# Nanobody mutations against a transposase DDE domain-containing protein

The surface that the nanobody covered on its target, a transposase DDE domain-containing protein, combined a short helical stretch bearing isoleucines, a histidine and lysines with nearby asparagines and a loop histidine. All structures and outcomes described here were computed predictions, and none was measured in the laboratory.

Target sequence: MSKRNSYSKTDPDATFMHMKDDHMRNGQLKPAYNVQIAVESEYVTGVGIFDDRNDIATLIPMLNNMKEKLGHKYLNVIADSGYESEENYLYLEANEQIHYIKPQTYEKWKKRNFKNDISKRENMRYDAESDFYICHNNRKLIPTSIIHRTSASGYKSEVTVYECENCDNCIHKIKCTKAKGNRKIQVSKVFVKNREISYKNITTEFGIKLRINRSIQVEGAFGILKSDYDNTWKK

Starting nanobody: EVQLVESGGGLVQPGRSLTLSCAASGSLTDDDITGWYRQAPGKQRELVAAIDDEYTKYADSVKGRFTISRDNAKNSIYLQMNSLRPEDTALYYCARAEAGRPGVVYWGQGTQVTVSS

This is the structural model for those sequences.
């Protein structure tokens, strides 16, 4: 709201364009804001100013504000990995919007050292029918408990704890876990399901096109591309 | 094909030391986990020590007495066994596990260590 009070004395446009450059904030008097930009077809369709340093918390307010001001919502929501969260995934699902959010681990998944890391849940096979994971030593990790969590925003989630049935005499344990006991992993099934959907969406021919069209224009913000541009611009 | 050949076993008196060696036929890589198992008569095979490119791990029964080491240039794995006890009597196996082969552990034929007064 009071954007005039936050400008830098050395750069008059710092309040508008410096959301990702914080190196001059090393404990000095400069204010720091998170500026979010929504883009459609290279036009800015929304701007939000937040005192949050976390892009994750800005997506829902931005979408709500755009819906209110534009009178409709976009079908396709494209965003980089800084917006990936379970709460954001569920918001989009509940609003019947298709997310093209890059998983935070997407680039890491491609690296050889990640693919060879036997400790990563992503490298374990999952049996969805019986609800267990299989570790590198072909042993089962089965659900043993459920943890209920509440985020800083008040979002409530459920995390399933999977534990290996027996890690005794396992030579692989040295690279698998530092725990004295059996290997455990914590999994939000809702998060994993939505991450898989988003991964599938961003790797389709259509999803790739959407991401390419917006990769140059808005870093650190999300992009929105509706398949029918006529309705968006002609109102 | 992966082959492992152990050597250095024998009969020793309690309190003495022995060094086991294992020669691997293929190049050891950073992703390989190597180690030693042992099997005493009438008992299940147990992990004694494991080593990779960064870490070592020991069974509680041998901590402070046994030291595992690896020389990748010679494709060799060693087990220095100090302060030997009669309970250490077993057939000792060299083992190798590869990240690319889930569930597979390669074994040598074993070398006998007998600790007897």
């Amino acid at each position: 709201m009071s954007k005039r009070n936050s400008y830098s004395k050395t750069d008059p446009d710092a309040t508008f364009m410096h959301m990702k450059d914080d190196h001059m904030r090393n404990g000095q008097l400069k204010p720091a804001y998170n500026v979010q930009i929504a883009v459609e077809s290279e036009y800015v369709t929304g701007v939000g100013i937040f005192d949050d340093r976390n892009d994750i918390a800005t997506l829902i307010p931005m979408l709500n504000n755009m819906k209110e001001k534009l009178g409709h919502k976009y079908l396709n929501v494209i965003a980089d990995s800084g917006y990936e969260s379970e709460e954001n995934y569920l918001y989009l699902e509940a609003n019947e919007q298709i997310h093209y959010i890059k998983p935070q681990t997407y680039e890491k998944w491609k690296k050889r050292n990640f693919k060879n890391d036997i400790s990563k849940r992503e490298n374990m096979r999952y049996d969805a029918e019986s609800d267990f994971y299989i570790c590198h030593n072909n042993r089962k990790l089965i659900p043993t408990s459920i943890i209920h969590r509440t985020s800083a925003s008040g979002y409530k989630s459920e995390v399933t704890v999977y534990e290996c049935e027996n890690c005794d005499n396992c030579i692989h344990k040295i690279k698998c876990t530092k725990a004295k006991g059996n290997r455990k992993i914590q999994v939000s099934k809702v998060f994993v399901k939505n991450r898989e959907i988003s991964y599938k969406n961003i790797t389709t021919e259509f999803g790739i096109k959407l991401r390419i069209n917006r990769s140059i224009q808005v870093e650190g913000a999300f992009g929105i591309l509706k398949s029918d541009y006529d309705n968006t611009w002609k109102k | 094909e992966v082959q492992l050949v152990e050597s250095g076993g024998g009969l020793v008196q309690p309190g003495r030391s022995l060094t086991l060696s294992c020669a691997a036929s293929g190049s050891l890589t950073d992703d390989d986990i190597t180690g030693w198992y042992r099997q005493a008569p009438g008992k299940q095979r147990e992990l004694v020590a494991a080593i990779d490119d960064e870490y070592t791990k020991y069974a509680d029964s041998v901590k402070g007495r046994f030291t595992i080491s690896r020389d990748n240039a010679k494709n060799s794995i060693y087990l220095q066994m100090n302060s030997l006890r009669p309970e250490d009597t077993a057939l000792y196996y060299c083992a190798r596990a590869e990240a690319g082969r889930p569930g597979v552990v390669y074994w040598g034929q074993g070398t006998q260590v007998t600790v007897s007064s």

Numbering runs sequentially along each chain, without an antibody scheme. Residues named here up to 105 are the binder's, and those from 112 onward are the target's.

At the start, Ile33 in CDR1, the first binding loop, lay against the target helix. Framework residues Tyr37 and Leu47 met Asn169 and Ile171, Asp52 and Asp53 in CDR2 formed salt bridges with Lys175, and CDR3 ran alongside His136. This design was the first lead, and mutations were carried forward only where stated.

## Step 1: Asp30 to Trp and Ala99 to Tyr

Asp30 in CDR1 grazed target Lys175, while Ala99 in CDR3 lightly touched Asn116, Ile118 and His136. Engineered into the current lead, the mutations were predicted to loosen binding greatly. No reliable pose emerged, perhaps because one or both large rings lacked room.

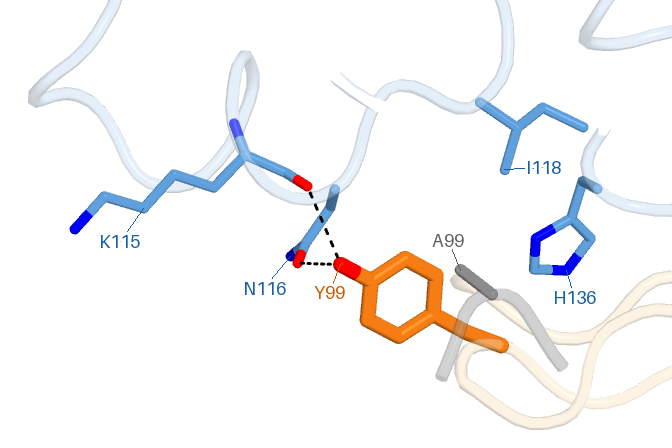
Ala99 to Tyr near target Lys115, Asn116, Ile118 and His136, with the old side chain gray, the new one orange and target residues blue. Each close-up shows one of several predicted models, with close polar atoms joined by dashes; the text goes by what most predictions agree on, which may be fewer bonds.

## Step 2: Lys57 to Glu and Arg101 to Val

Lys57 in CDR2 sat near the similarly charged target Lys173, and Arg101 in CDR3 brushed His136. Carrying both mutations, the modelled complex appeared less stable than the current lead. Reversing the charge might have relieved repulsion, but the pose was too uncertain to explain the result.

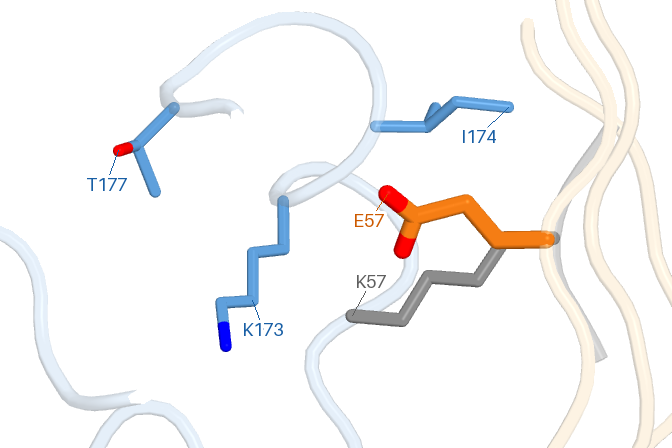
Lys57 to Glu near target Lys173, Ile174 and Thr177.

## Step 3: Tyr55 to Ser and Lys57 to Tyr

In CDR2, Tyr55 rested on target Ile174, and Lys57 lay near Lys173. The predicted verdict was a roughly equivalent binder, so the lead stayed. Ser55 hardly reached Ile174, but Tyr57 now leaned on it, suggesting that one ring substituted for the other.

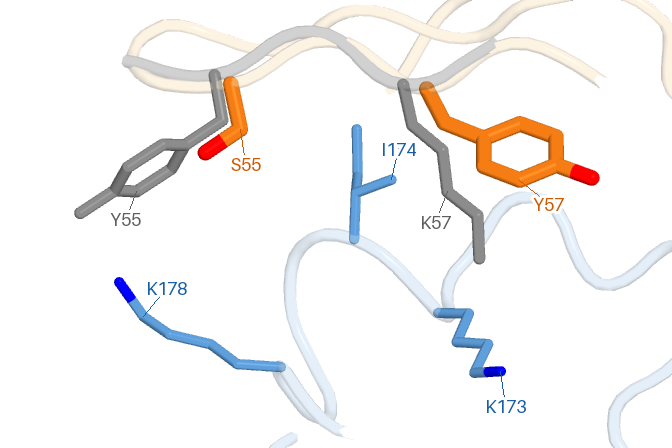
Tyr55 to Ser and Lys57 to Tyr beside target Lys173, Ile174 and Lys178.

## Step 4: Thr56 to Ala and Gly100 to Thr

Thr56 in CDR2 skimmed target Ile174, and Gly100 in CDR3 had no consistent contact. Together, the mutations were predicted to tighten binding, and this variant became the current lead. Ala56 still skimmed Ile174, while Thr100 just reached Asn116 and His136. Such faint contacts explained little, although replacing a flexible glycine may have steadied the loop.

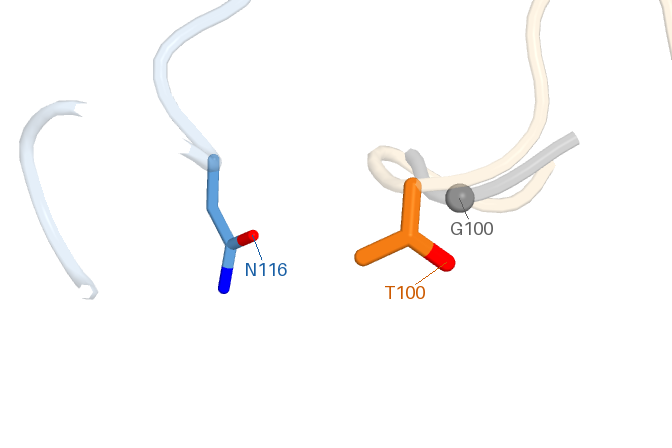
Gly100 to Thr beside target Asn116.

## Step 5: Gly35 to Thr and Arg101 to His

Gly35 in CDR1 made marginal contact with target Ile171, as Arg101 did with His136. With these mutations, the modelled complex appeared far less stable than the current lead. The binder could not be placed reliably. Threonine may have crowded Ile171, but its effect was not separated from that of His101.

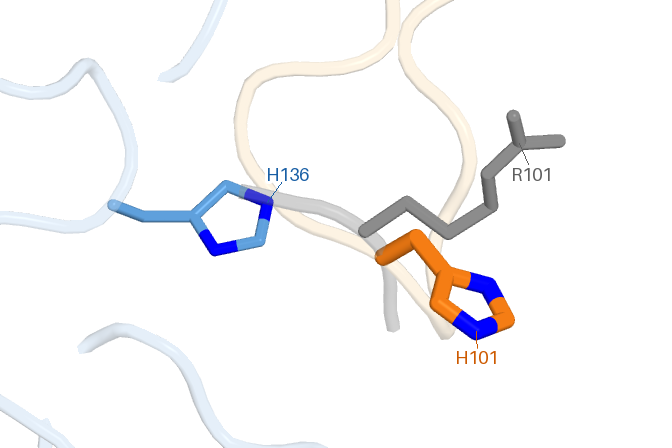
Arg101 to His near target His136, with the variant overlaid on the earlier design's pose.

## Step 6: Ile33 to Val and Gly103 to Lys

Ile33 nestled against target Ile171, His172, Ile174 and Lys175, while Gly103 in CDR3 hydrogen-bonded to His136, backbone to backbone. The computed verdict was a severely impaired binder, without a dependable pose. The shorter valine may have left a gap, or lysine may have disturbed a backbone shape suited to glycine.

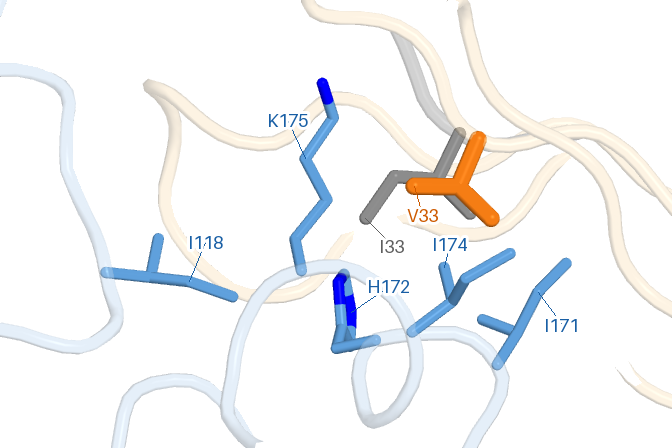
Ile33 to Val among target Ile118, Ile171, His172, Ile174 and Lys175.

## Step 7: Ile33 to Leu and Gly103 to Tyr

The same helix contact and backbone bond to target His136 were involved here. Built into the current lead, this pair was predicted to weaken binding sharply, and no clear pose resulted. Leucine matches isoleucine in size, so the cause could have been its different branching, the loss of Gly103, or both.

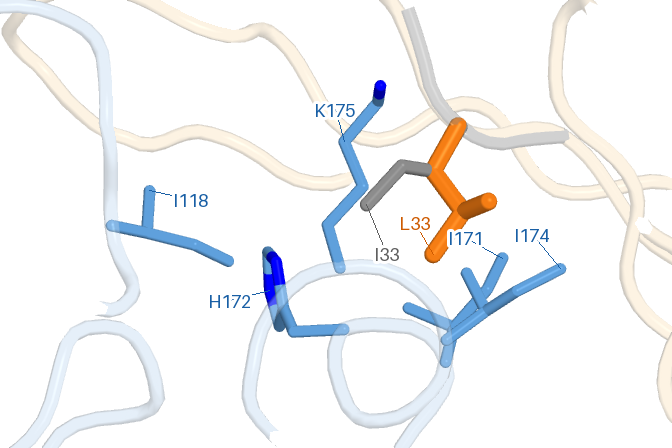
Ile33 to Leu, superimposed on the earlier pose, among target Ile118, Ile171, His172, Ile174 and Lys175.

## Step 8: Pro102 to Gly and Gly103 to Asn

Pro102 pressed against target His136, next to the backbone bond from Gly103. Carrying both mutations, the modelled complex looked much less stable than the current lead, and its arrangement was uncertain. Ile33 was unchanged this time, suggesting that the proline and glycine pair mattered in itself, probably by shaping CDR3.

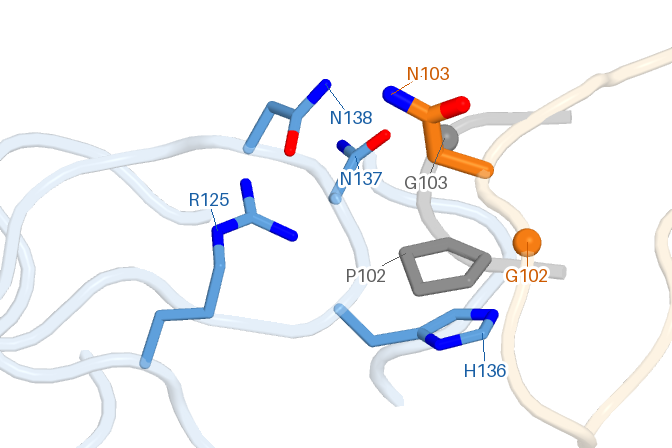
Pro102 to Gly and Gly103 to Asn near target Arg125, His136, Asn137 and Asn138.

## Step 9: Ile51 to Met and Thr100 to Tyr

Ile51 in CDR2 grazed target Ile174, and Thr100 brushed Asn116 and His136. The prediction was an impaired binder. Met51 remained peripheral, Tyr100 settled on Asn116, and Ala97 gained contact with Ile171. However, Asp52 lost its packing against Ile174 and Asp53 its salt bridge to Lys175, which may have outweighed the gains.

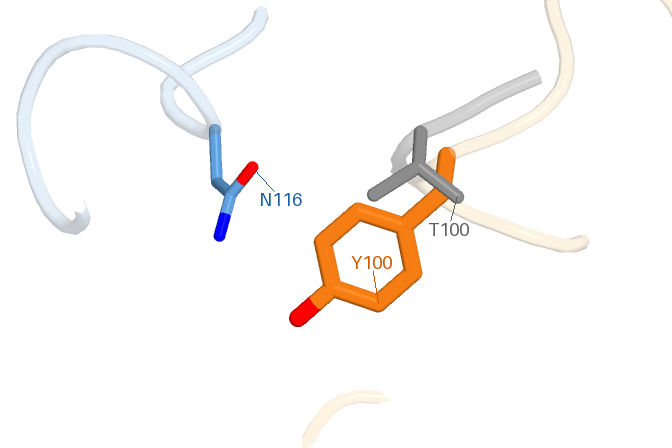
Thr100 to Tyr beside target Asn116.

## Step 10: Thr34 to Leu and Ala99 to Val

Thr34 in CDR1 scarcely touched target Ile171, and in the current lead the backbone of Ala99 hydrogen-bonded to His136. The mutations were predicted to strengthen binding, and both were carried forward. Leu34 made little contact, while Val99 traded the hydrogen bond for packing against Ile118. That hydrophobic pairing plausibly helped, though Leu34 may also have contributed.

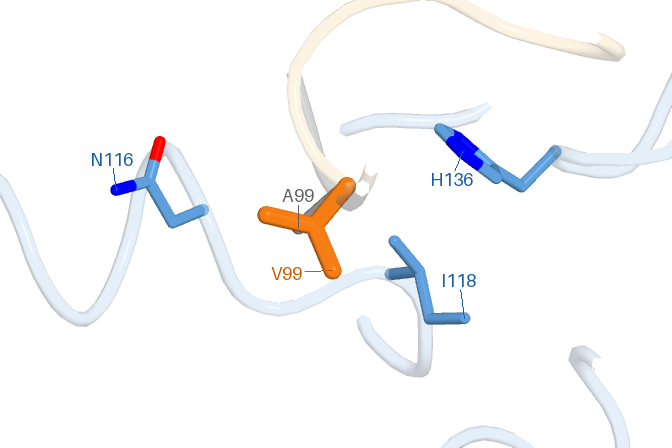
Ala99 to Val near target Asn116, Ile118 and His136.

## Step 11: Val99 to Asp and Val104 to Tyr

In CDR3, Val99 rested on target Ile118, and Val104 just reached His172. With both replaced, the modelled complex appeared far less stable than the current lead and had no trustworthy pose. Burying a charge against isoleucine would be costly, and the bulk of Tyr104 could also have interfered.

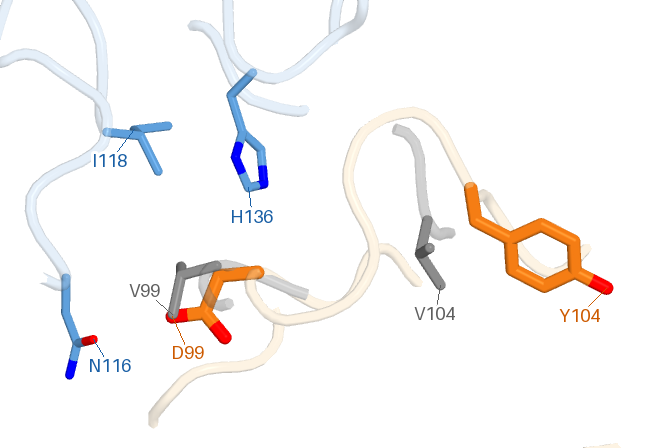
Val99 to Asp and Val104 to Tyr with target Asn116, Ile118 and His136.

## Step 12: Ile33 to Gln and Ala95 to Ser

Ile33 lay against the target helix, while Ala95, at the base of CDR3, skimmed Ile171. The predicted verdict was a greatly impaired binder, whose placement was unresolved. Both mutations brought polar groups toward target isoleucines, whose side chains offer no hydrogen bonds to replace those with water, a possible reason for the loss.

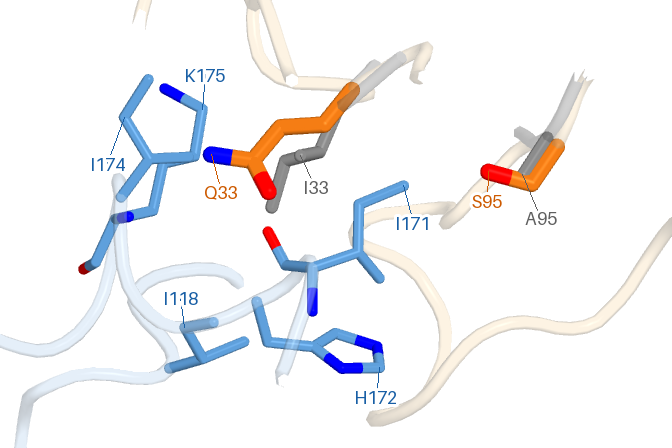
Ile33 to Gln and Ala95 to Ser, overlaid on the earlier pose, with target Ile118, Ile171, His172, Ile174 and Lys175.

## Step 13: Ile33 to Met and Asp52 to Tyr

Ile33 and Asp52 both contacted target Ile174 and Lys175, and Asp52 also paired with the lysine's charge. Introduced into the current lead, the mutations were expected to loosen binding. Met33 retained Ile171, His172 and Lys175 but lost Ile174. Tyr52 kept the packing, yet the salt bridges from positions 52 and 53 disappeared, probably contributing to the decline.

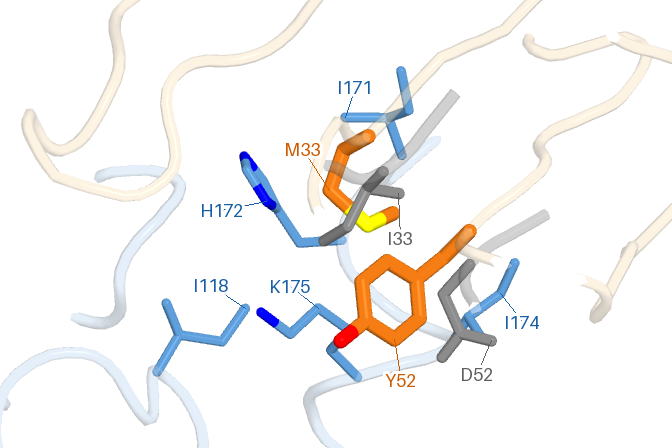
Ile33 to Met and Asp52 to Tyr among target Ile118, Ile171, His172, Ile174 and Lys175.

## Step 14: Ala97 to Tyr and Arg101 to Ser

Ala97 in CDR3 fitted against target Ile171 and His172, and Arg101 brushed His136. Bearing these mutations, the computed complex appeared much less stable than the current lead, with no convincing pose. Tyrosine may have overfilled the alanine's space. However, every variant replacing Arg101 fared poorly, so that loss could have mattered too.

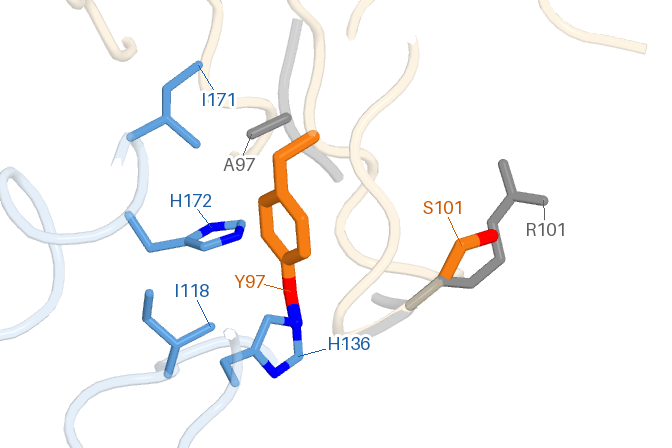
Ala97 to Tyr and Arg101 to Ser near target Ile118, His136, Ile171 and His172.

## Step 15: Ala50 to Phe and Lys57 to Glu

Ala50 in CDR2 lightly touched target Ile171 and Ile174, and Lys57 by now leaned on Ile174. The computed verdict was a badly impaired binder, lacking a reliable pose. Phenylalanine might have collided with the helix, although Glu57, shared with step 2, was also suspect.

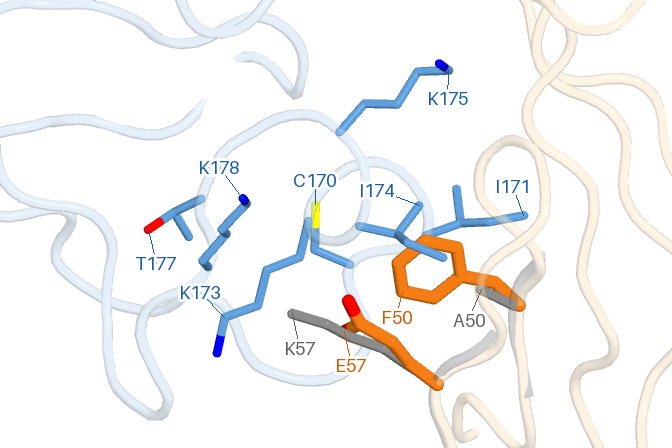
Ala50 to Phe and Lys57 to Glu, superimposed on the earlier pose, near target Ile171, Lys173, Ile174 and Lys175.

## Step 16: Asp31 to Leu and Glu98 to Phe

Asp31 in CDR1, originally hydrogen-bonded to target Asn116, now only grazed it, Arg112 and Lys175. Glu98 in CDR3 hydrogen-bonded to His136 through its backbone. The mutations were predicted to tighten binding, and the variant became the current lead.

Leu31 settled against Asn116, and Phe98 kept the backbone bond, which evidently needed no acidic side chain. Val99 gained contact with Lys175, while Ile33 lost its packing against Ile174. A closer fit around Asn116 may have helped, but neither mutation was tried alone.

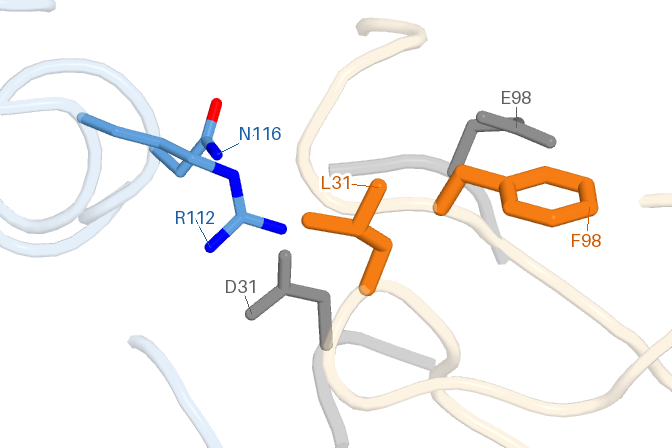
Asp31 to Leu and Glu98 to Phe with target Arg112 and Asn116.

## Step 17: Ile51 to Phe and Val105 to His

Ile51 skimmed target Ile174, and Val105 in CDR3 just reached Ile171 and His172. Carrying both mutations, the modelled complex appeared less stable than the current lead. Phe51 stayed marginal, and His105 made no lasting contact.

Elsewhere, Tyr37 lost its packing against Asn169, Ala97 shifted from His172 to Ile171, the backbone bond to His136 passed from Phe98 to Val99, and Gly103 gained one to Asn137. This mixed rearrangement offered no clear explanation.

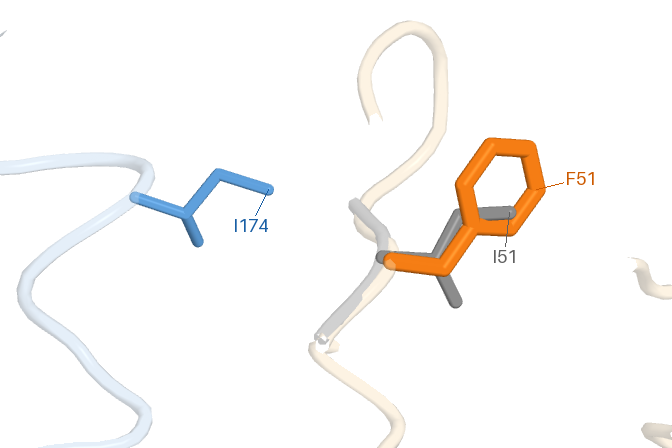
Ile51 to Phe beside target Ile174.

## The highest-ranked design

The step 16 variant ranked best overall and was predicted to bind far better than the start, with a confidently modelled interface. It combined Asp31 to Leu, Thr34 to Leu, Thr56 to Ala, Glu98 to Phe, Ala99 to Val and Gly100 to Thr.

Final sequence: EVQLVESGGGLVQPGRSLTLSCAASGSLTDLDILGWYRQAPGKQRELVAAIDDEYAKYADSVKGRFTISRDNAKNSIYLQMNSLRPEDTALYYCARAFVTRPGVVYWGQGTQVTVSS

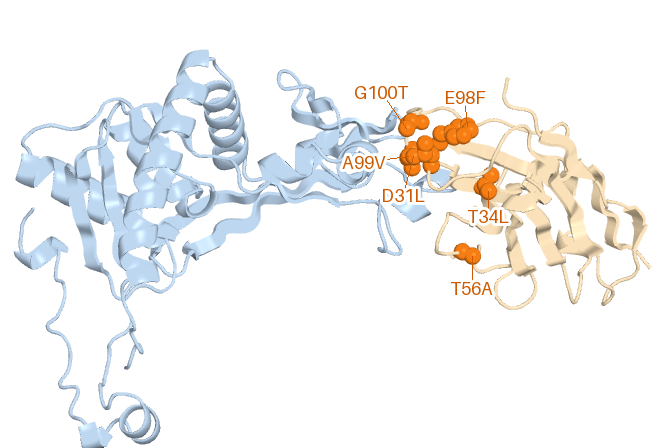
The whole final complex, with the target pale blue, the binder pale orange and side chains differing from the start as orange spheres.

## What this target wants from a binder

The predictions favored hydrophobic cover for the target helix, with Ile33 against Ile171, His172 and Lys175, and framework Tyr37 and Leu47 against Ile171 while hydrogen-bonding to Asn169. They also favored acidic side chains at binder positions 52 and 53 to pair with Lys175, and either lysine or tyrosine at 57 against Ile174.

Around target Asn116 and Ile118, the preferred design used moderate nonpolar side chains, Leu31 and Val99. Target His136 was held by Pro102 and the backbones of residues 98 and 103, so loop shape probably counted there.

The predictions disfavored variants that replaced Ile33, Arg101, Pro102 or Gly103, enlarged Gly35, Ala50 or Ala97, or put aspartate or tyrosine at 99. Variants with glutamate at 57, or methionine or phenylalanine at 51, also ranked lower. Because every step changed two residues, each preference for a single position remained an inference.